Client: My target is a DUF2785 domain-containing protein from Streptomyces: MHAVAHGADLLGALGLHPEVPPADMPALAAARLLSPTDELFAQQEDDRLAQAVARCLTRPDLTEAEATGWLDPLGAHFAAGRPPGVPTTPAHTSNALRTLRMLYLLADLGVRLHRGGPRVPLHYAGAVKRRLAEVLEPAFQAY

My starting nanobody, numbered sequentially along its chain, is: QVQLQESGGGLVQAGGSLRLSCAASGNIDSDYLMGWYRQAPGKEREFVAAIIRDKRPFYADSVKGRFTISRDNAKNTVYLQMNSLKPEDTAVYYCASDDGDYWGQGTQVTVSS

The predicted pose of the binder on its target:
């Protein structure tokens, strides 16, 4: 038995609930991506988490600040770079990179709100893509 | 990572009650959201209930009024009290948290007519 992204599915379900503020579940996803771990997302947990966040970002009551502001801690993390004496990219940084790259793809293509459904555009998709590009830019500088 | 263990399933007559437990271990100081999914044979997993920090519950429409989620922070445990059970509640029930992506075998709930 191996890990499946139950937490990502739960975040997605709550992120669409009208009584949950639109930024809460994306912010929680960012906090989880920044939590140190030795476990790499090897079973598409990055894809499932990106999908869950993308679904949250389709809400009609979302503001542009809510669509992008949750990325700020991740931006700070990547801008800080790899600590001195650390020879490899930490697992949580690798997980975050792949999650955000998948989220960019979903911001470009739209996301399905359920299996078999049509792709729905993210609210403020352009702003989301611009912010993701800014957040991810320093990651290449470390290589 | 938070480790999660489900228990409390079983066979029950329609109209009966069960209480499921989800014990969390490891570092749980980052737990914000815990909840339950279920999966019946041949169906997709579906959301059942969730609780944000120990305060505010959320329920799927199909269980609202019959199920109650609660949290005991001293025991690091989330409970799902299931009343007025129906045959369509038959499923494997899985616990989840926003910090733990562990998938155990779940706990089987079978409701006989």
């Amino acid at each position: 038995m191996h890990a499946v992204a139950h937490g990502a599915d739960l975040l997605g379900a709550l992120g669409l609930h009208p009584e949950v503020p639109p930024a809460d579940m994306p912010a929680l996803a960012a906090a989880r991506l920044l939590s140190p771990t030795d476990e790499l997302f090897a079973q598409q947990e990055d894809d499932r988490l990106a999908q869950a966040v993308a679904r949250c970002l389709t809400r009609p009551d979302l503001t542009e600040a809510e669509a992008t502001g949750w990325l700020d801690p991740l931006g700070a993390h990547f801008a800080a770079g790899r600590p001195p004496g650390v020879p490899t990219t930490p697992a949580h940084t690798s997980n975050a990179l792949r999650t955000l790259r998948m989220l960019y793809l979903l911001a470009d293509l739209g996301v399905r709100l359920h299996r078999g459904g049509p792709r729905v555009p993210l609210h403020y998709a352009g702003a989301v893509k611009r912010r993701l590009a800014e957040v991810l830019e320093p990651a290449f500088q470390a290589y | 990572q938070v480790q999660l263990q489900e228990s409390g399933g079983g066979l029950v007559q329609a109209g009966g009650s069960l209480r499921l437990s989800c014990a969390a271990s490891g570092n749980i100081d980052s737990d914000y959201l815990m909840g339950w999914y279920r999966q019946a044979p041949g169906k997709e997993r579906e959301f059942v209930a969730a609780i944000i920090r120990d305060k505010r519950p959320f329920y799927a429409d199909s269980v609202k009024g019959r199920f109650t989620i609660s949290r005991d922070n001293a025991k690091n445990t989330v409970y799902l009290q299931m009343n007025s059970l129906k045959p369509e509640d038959t499923a494997v029930y899985y616990c989840a948290s926003d910090d733990g992506d562990y998938w155990g075998q779940g706990t089987q709930v079978t409701v006989s007519s």

How does it sit?

Consultant: Every structure and outcome here is a model's prediction rather than an experimental finding. The nanobody covers a largely helical patch. Its Leu33, Phe47, Ala50 and Phe58 gather around target Leu10, Leu11, Ala13 and Leu14, while its Tyr94, Ala96 and Trp103 rest against target His6. Salt bridges include those from its Asp98 and Asp99 to target Arg32, and from its Arg56 to target Glu19.

Client: The first round mutates tyrosine 32 to phenylalanine, serine 97 to lysine and aspartate 101 to asparagine. Tyr32 lies against target Leu28, Ser97 grazes target Gly7, and Asp101 brushes target Ala3, Ala5 and His6. Does this damage binding?

Consultant: It does; predicted binding suffers. No reliable pose emerges, and the three effects cannot be separated.

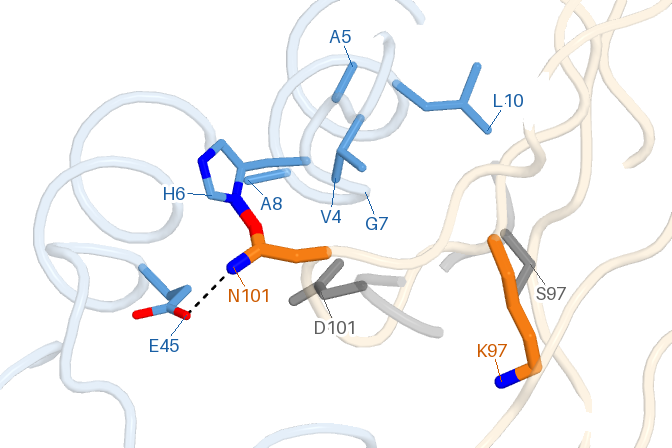
Aspartate 101 to asparagine and serine 97 to lysine near target His6 and Gly7, with old side chains gray, new ones orange and target residues blue. In every panel, a dashed line is a polar contact in that particular model; some don't hold up in repeat predictions, and the text doesn't count them.

Client: Take glycine 35 to methionine, aspartate 98 to arginine and aspartate 101 to glutamate. Gly35 grazes target Leu10; Asp98 meets target Leu28 and pairs with target Arg32. Does affinity improve?

Consultant: No, predicted affinity drops, and the binder's placement is uncertain. Putting a positive charge opposite target Arg32 may contribute.

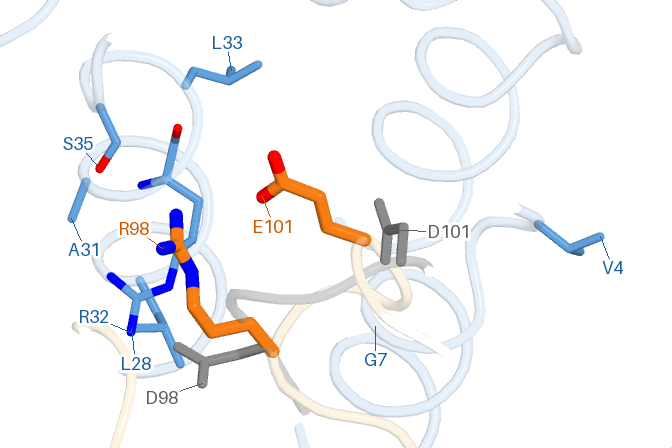
Aspartate 98 to arginine and aspartate 101 to glutamate, overlaid on the earlier pose near target Gly7, Leu28 and Arg32.

Client: Does aspartate 98 to valine alone, replacing that partner of target Arg32, weaken or strengthen the grip?

Consultant: It weakens the modelled grip, leaving no dependable pose. Valine cannot form the salt bridge, which this starting arrangement probably relies on.

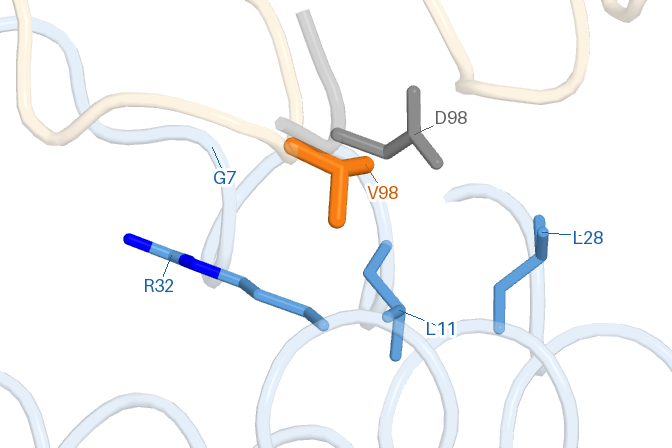
Aspartate 98 to valine beside target Leu11, Leu28 and Arg32.

Client: Combine leucine 33 to valine, aspartate 98 to valine and aspartate 99 to leucine. Leu33 touches target Leu10, Leu11 and Leu14; both aspartates pair with target Arg32. Is binding harmed?

Consultant: Yes, computed binding suffers, with no clear docking. Losing both acidic partners could explain it, so this says little about Val33.

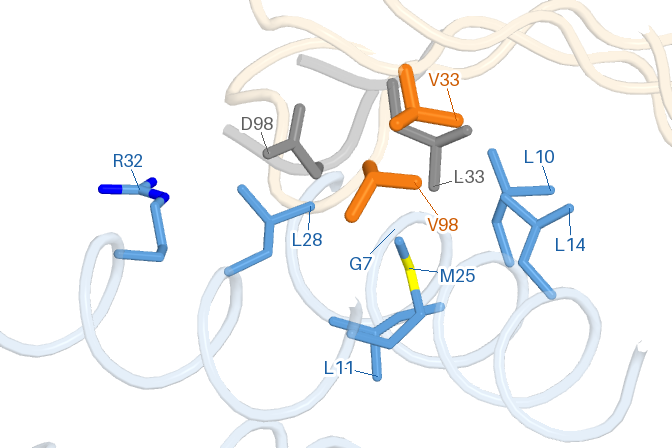
Aspartate 98 to valine and leucine 33 to valine among target Leu10, Leu14, Leu28 and Arg32.

Client: Does aspartate 101 to glutamate alone, at that light contact around target His6, raise affinity?

Consultant: No, expected affinity falls and the pose is unresolved. The charge is unchanged, and such faint contacts don't explain the loss.

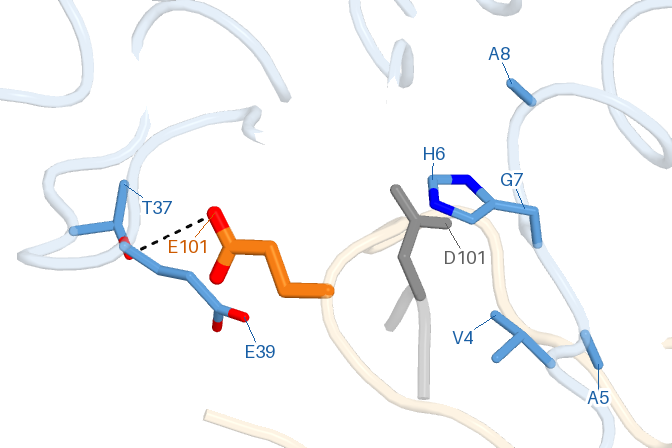
Aspartate 101 to glutamate near target Ala5, His6 and Glu39.

Client: Consider serine 30 to glycine, tyrosine 32 to phenylalanine and leucine 33 to glutamate. Ser30 has no lasting contact, while Tyr32 and Leu33 meet the target's leucines. Weaker or stronger?

Consultant: Weaker, by prediction, without a trustworthy pose. Burying glutamate among leucines is usually costly, making it a plausible suspect.

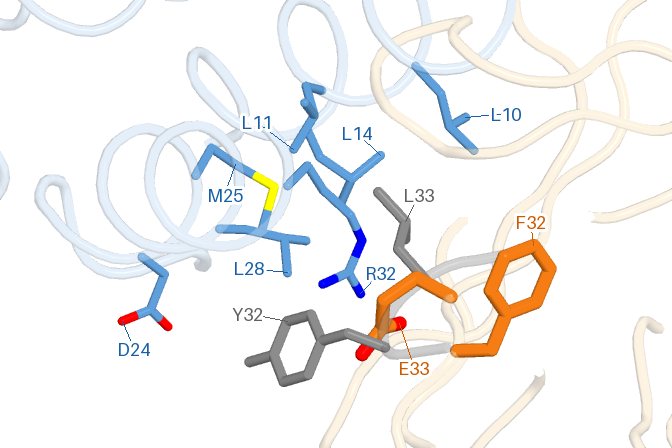
Leucine 33 to glutamate and tyrosine 32 to phenylalanine, overlaid on the earlier pose near target Leu10, Leu14 and Leu28.

Client: Next come arginine 56 to lysine, aspartate 99 to asparagine and tyrosine 102 to isoleucine. Arg56 bonds to target Glu19, Asp99 to target Arg32, and Tyr102 skims target Ala3, Val4 and His6. Do they hurt binding?

Consultant: They do in the prediction, which finds no settled placement. Two charge pairs are altered together, so the cause stays open.

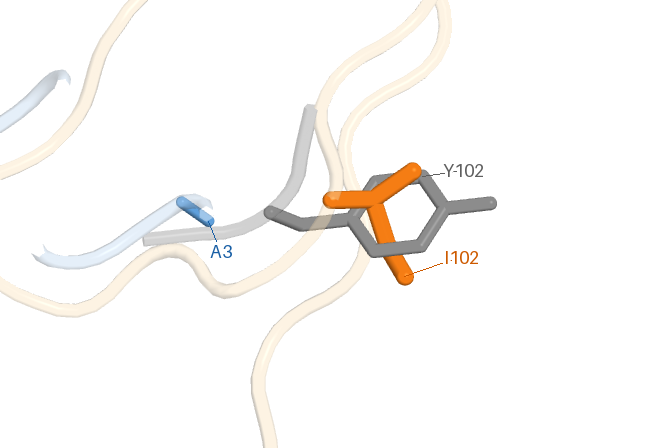
Tyrosine 102 to isoleucine beside target Ala3.

Client: What about tyrosine 32 to aspartate, phenylalanine 58 to isoleucine and aspartate 99 to asparagine? Tyr32 contacts target Leu28, Phe58 covers target Leu14, His17 and Val20, and Asp99 pairs with target Arg32. Does affinity improve?

Consultant: No, modelled affinity drops. With no credible pose, I cannot tell which contact gives way.

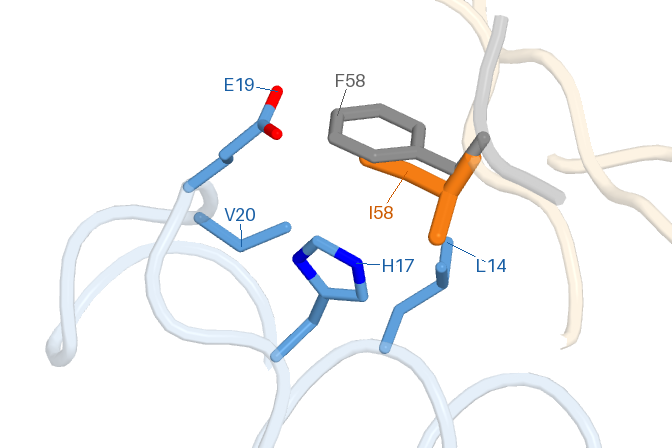
Phenylalanine 58 to isoleucine near target Leu14, His17 and Val20.

Client: This round has tyrosine 32 to aspartate, aspartate 99 to asparagine and alanine 96 to leucine. Ala96 sits against target His6. Which way does the grip move?

Consultant: The predicted grip strengthens, and this becomes the working design. Asp32 forms a salt bridge with target Arg32, Asn99 still leans on that arginine, and Leu96 reaches target Leu10. Relocating the charge pair and adding hydrophobic contact may both help. Two of these mutations appeared in the previous round, so adding Leu96, retaining Phe58, or both make the difference.

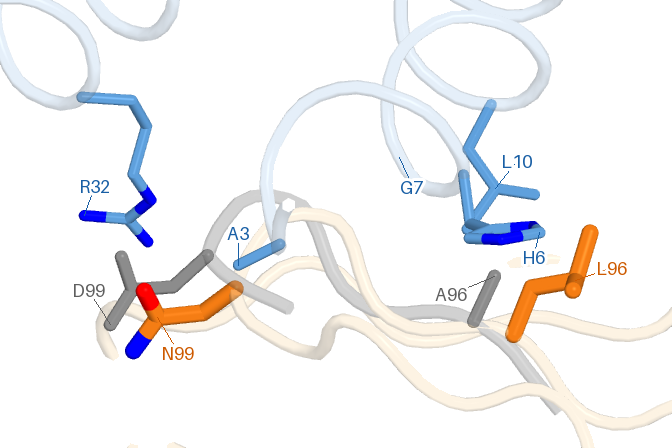
Alanine 96 to leucine and aspartate 99 to asparagine near target His6, Leu10 and Arg32.

Client: From there, take tyrosine 59 to glutamate, aspartate 98 to serine and aspartate 101 to serine. Tyr59 grazes target His17, Asp98 still meets target Leu28 and Arg32, and Asp101 touches target Ala3. Is binding damaged?

Consultant: It is; predicted binding suffers badly and no convincing pose remains. Serine 98 would surrender a salt bridge while offering little hydrophobic surface, though all three could contribute.

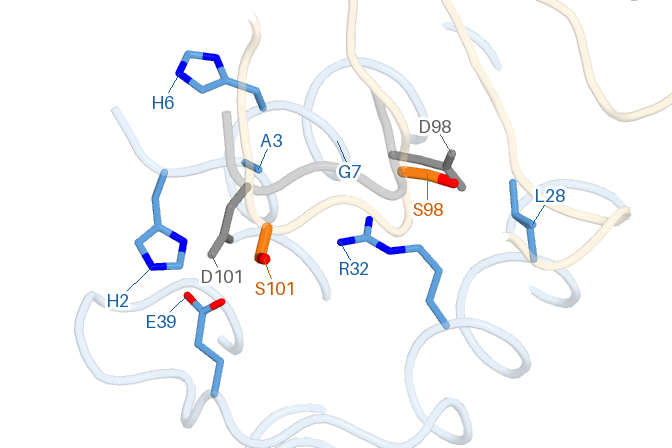
Aspartates 98 and 101 to serine near target Ala3, Leu28 and Arg32.

Client: Does aspartate 32 to histidine, at the new salt bridge to target Arg32, improve affinity?

Consultant: No, computed affinity drops. His32 makes no lasting contact. The binder's Tyr59 gains a backbone hydrogen bond to target His17, and its Lys64 pairs with target Glu19, but these apparently cannot replace the lost bridge in this pose.

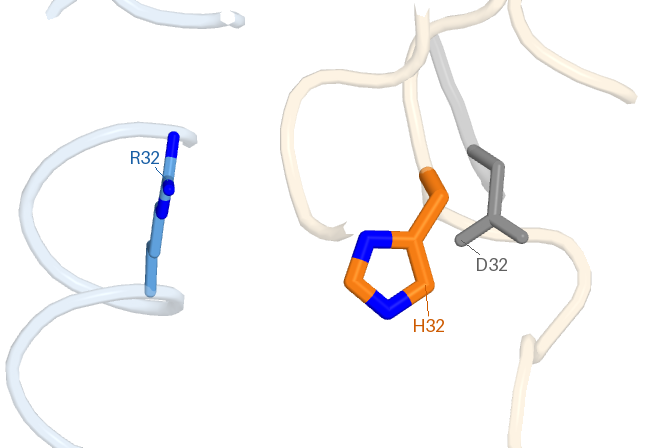
Aspartate 32 to histidine beside target Arg32.

Client: Take aspartate 32 to glutamate, leucine 33 to serine and glycine 100 to glutamate. Asp32 pairs with target Arg32, Leu33 meets target Leu10, Leu14 and Leu28, and Gly100 skims target Ala3 and His6. Weaker or stronger?

Consultant: Much weaker in the model, with no definite placement. Serine may suit the leucine patch poorly, and glutamate may crowd the space at 100.

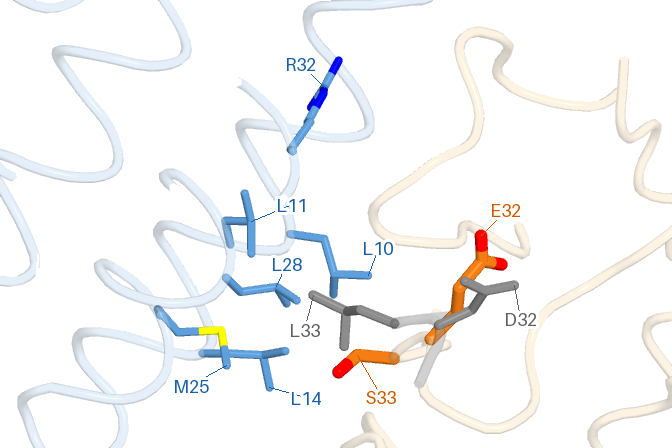
Leucine 33 to serine and aspartate 32 to glutamate near target Leu14, Leu28 and Arg32.

Client: Do glycine 35 to glutamate, arginine 56 to leucine and asparagine 99 to serine harm binding? Gly35 and Arg56 lightly touch target Leu10 and Glu19 respectively; Asn99 rests on target Arg32.

Consultant: They do; expected binding falls sharply and the pose is uncertain. Both rounds that enlarge Gly35 lose, hinting at limited room, but neither isolates it.

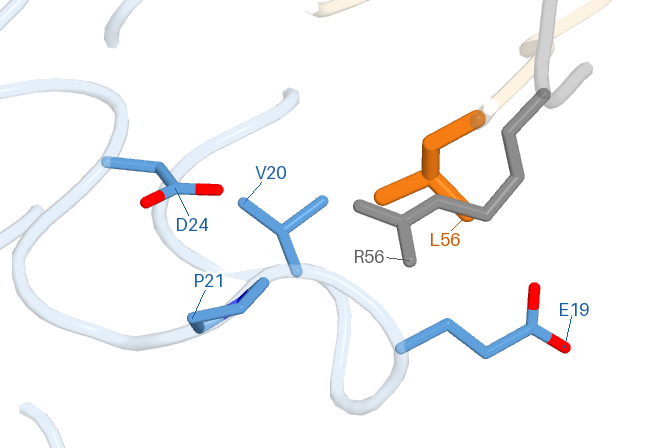
Arginine 56 to leucine near target Glu19 and Asp24.

Client: Consider leucine 33 to arginine, serine 97 to proline and aspartate 98 to tyrosine. Leu33 and Asp98 meet the target's leucines and Arg32 as before, and Ser97 has a backbone hydrogen bond with target Gly7. Does affinity rise?

Consultant: No, predicted affinity drops, without a reliable pose. Arginine brings charge to a greasy surface, and proline restricts the backbone and lacks an amide hydrogen; either could matter.

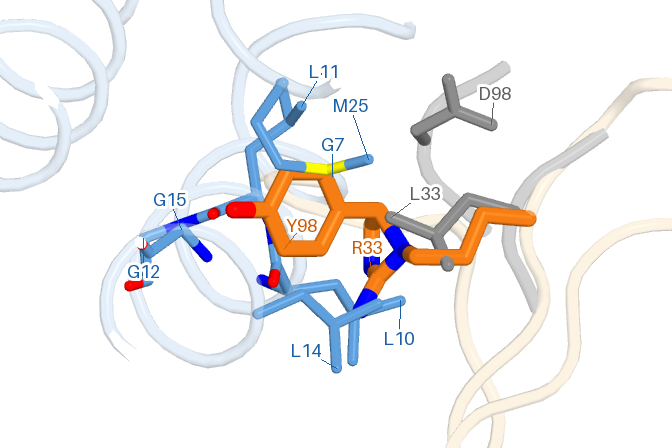
Aspartate 98 to tyrosine and leucine 33 to arginine, overlaid on the earlier pose near target Leu10, Leu11 and Leu14.

Client: Now isoleucine 52 to tyrosine, phenylalanine 58 to valine and aspartate 98 to isoleucine. Ile52 grazes target Met25, Phe58 covers target Leu14, His17 and Val20, and Asp98 meets target Leu28 and Arg32. What happens to the grip?

Consultant: It strengthens greatly in the prediction, giving a new working design with a shifted pose. Tyr52 lies against target Asp24 and Met25, hydrogen bonding to the aspartate. Val58 keeps the phenylalanine's partners, and Ile98 nestles against target Leu11 and Leu28. The binder's Asp32 trades its salt bridge for contact with target Leu28, its Leu33 reaches target Met25, and its Tyr59 backbone bonds to target His17.

Hydrophobic contact and the new hydrogen bonds seem to outweigh the lost charge pairs. Since valine at 98 loses in the starting design, isoleucine may need this altered setting; no single mutation earns the credit.

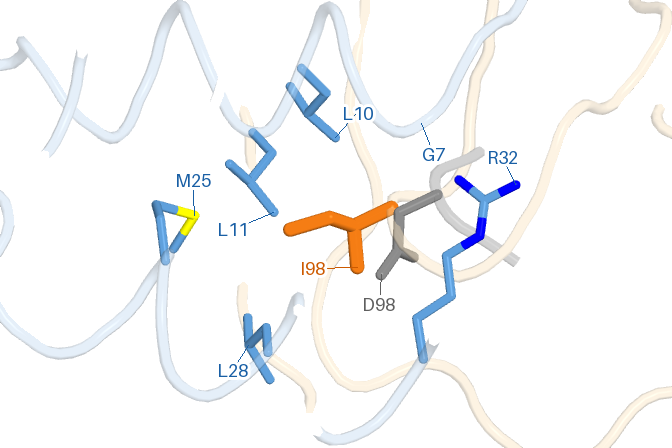
Aspartate 98 to isoleucine near target Leu11, Met25 and Leu28.

Client: Leu33 now contacts target Leu10, Leu14, Met25 and Leu28. Does leucine 33 to valine damage binding?

Consultant: It doesn't; predicted binding improves, and the working design takes Val33. It only brushes the three leucines, so added contact is not the explanation. A smaller hydrophobic side chain may ease crowding here, whereas its earlier loss came alongside removal of both Asp98 and Asp99.

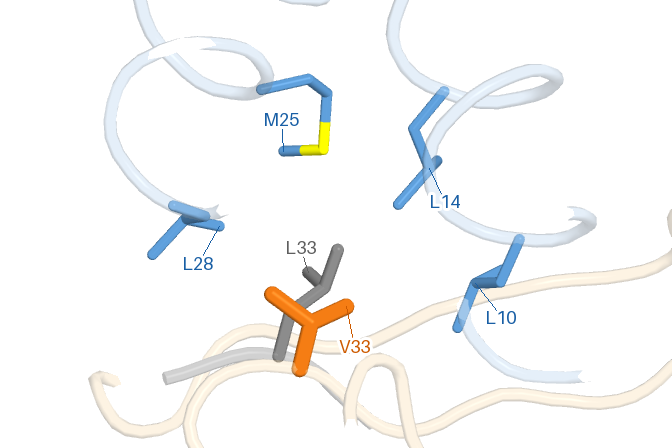
Leucine 33 to valine among target Leu10, Leu14, Met25 and Leu28.

Client: Does tyrosine 59 to tryptophan, where the backbone bonds to target His17, improve affinity?

Consultant: No, computed affinity is about steady, so Tyr59 stays. The hydrogen bond persists, probably because it does not involve the side chain.

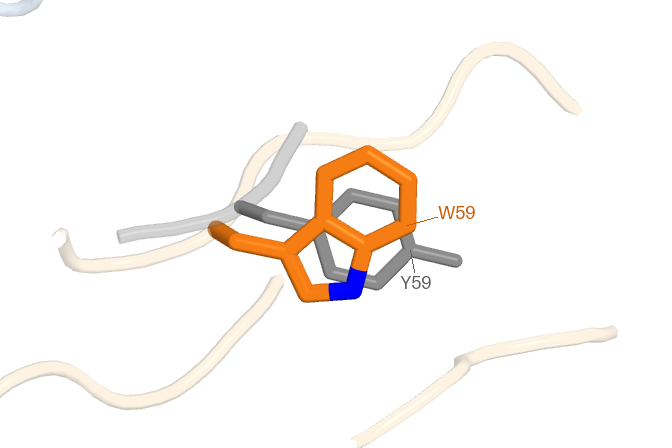
Tyrosine 59 to tryptophan, with no target residue close enough to draw.

Client: Take tyrosine 52 to histidine, leucine 96 to valine and asparagine 99 to serine. Tyr52 engages target Asp24 and Met25, Leu96 meets target Leu10, and Asn99 skims target Arg32. Weaker or stronger?

Consultant: Far weaker, as modelled. His52 loses target Asp24 and only grazes target Met25, while Val96 and Ser99 keep their predecessors' partners. The binder's Tyr37 gains a hydrogen bond to the target Leu10 backbone, and its Trp103 meets target Ala5. Losing Tyr52 is the likeliest cause, though it is not isolated.

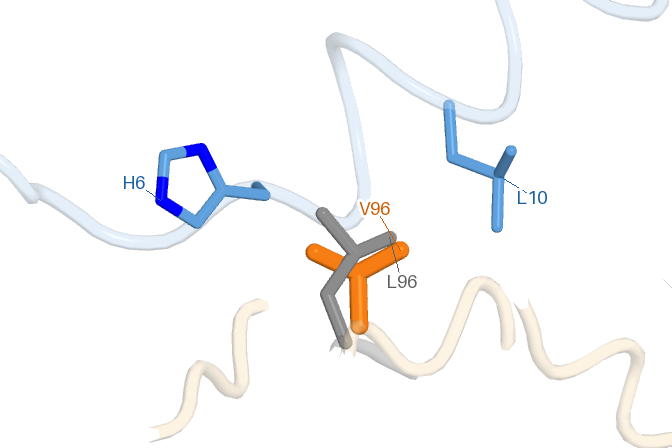
Leucine 96 to valine beside target His6 and Leu10.

Client: Which design is best overall?

Consultant: The one carrying Asp32, Val33, Tyr52, Val58, Leu96, Ile98 and Asn99, predicted to bind far better than the start, with a well-defined interface: QVQLQESGGGLVQAGGSLRLSCAASGNIDSDDVMGWYRQAPGKEREFVAAIYRDKRPVYADSVKGRFTISRDNAKNTVYLQMNSLKPEDTAVYYCLSINGDYWGQGTQVTVSS

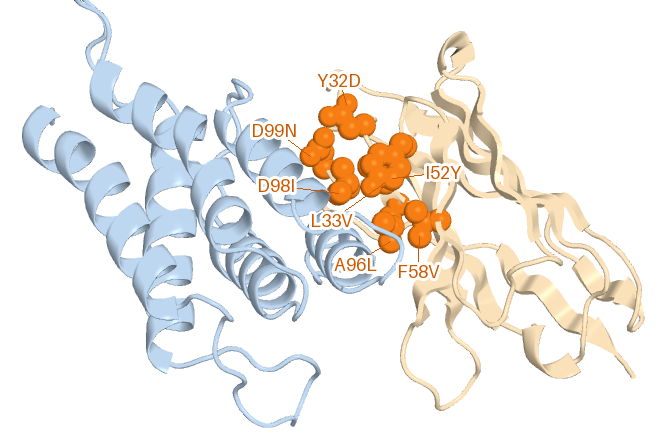
The final complex, with the target pale blue, the binder pale orange and side chains that differ from the start as orange spheres.

Client: What does this target want from a binder?

Consultant: The predictions favor hydrophobic cover for target Leu10, Leu11, Leu14, Val20 and Met25, supplied by the binder's Phe47, Ala50, Val58, Leu96 and Ile98, with a modest valine at 33. Around that core, they favor tyrosine at 52 and arginine at 56 facing target Asp24, and lysine at 64 facing target Glu19. The binder's Tyr37 bonds to the target Asp9 backbone, and its backbone at 59 and 100 bonds to target His17 and Gly7.

They lean against charged or polar residues at 33, bulk at 35 and histidine at 52, although all come from combined mutations. Acidic partners for target Arg32 look worth keeping in the earlier poses, and become dispensable in the shifted one, where Tyr52, Val58 and Ile98 are present together.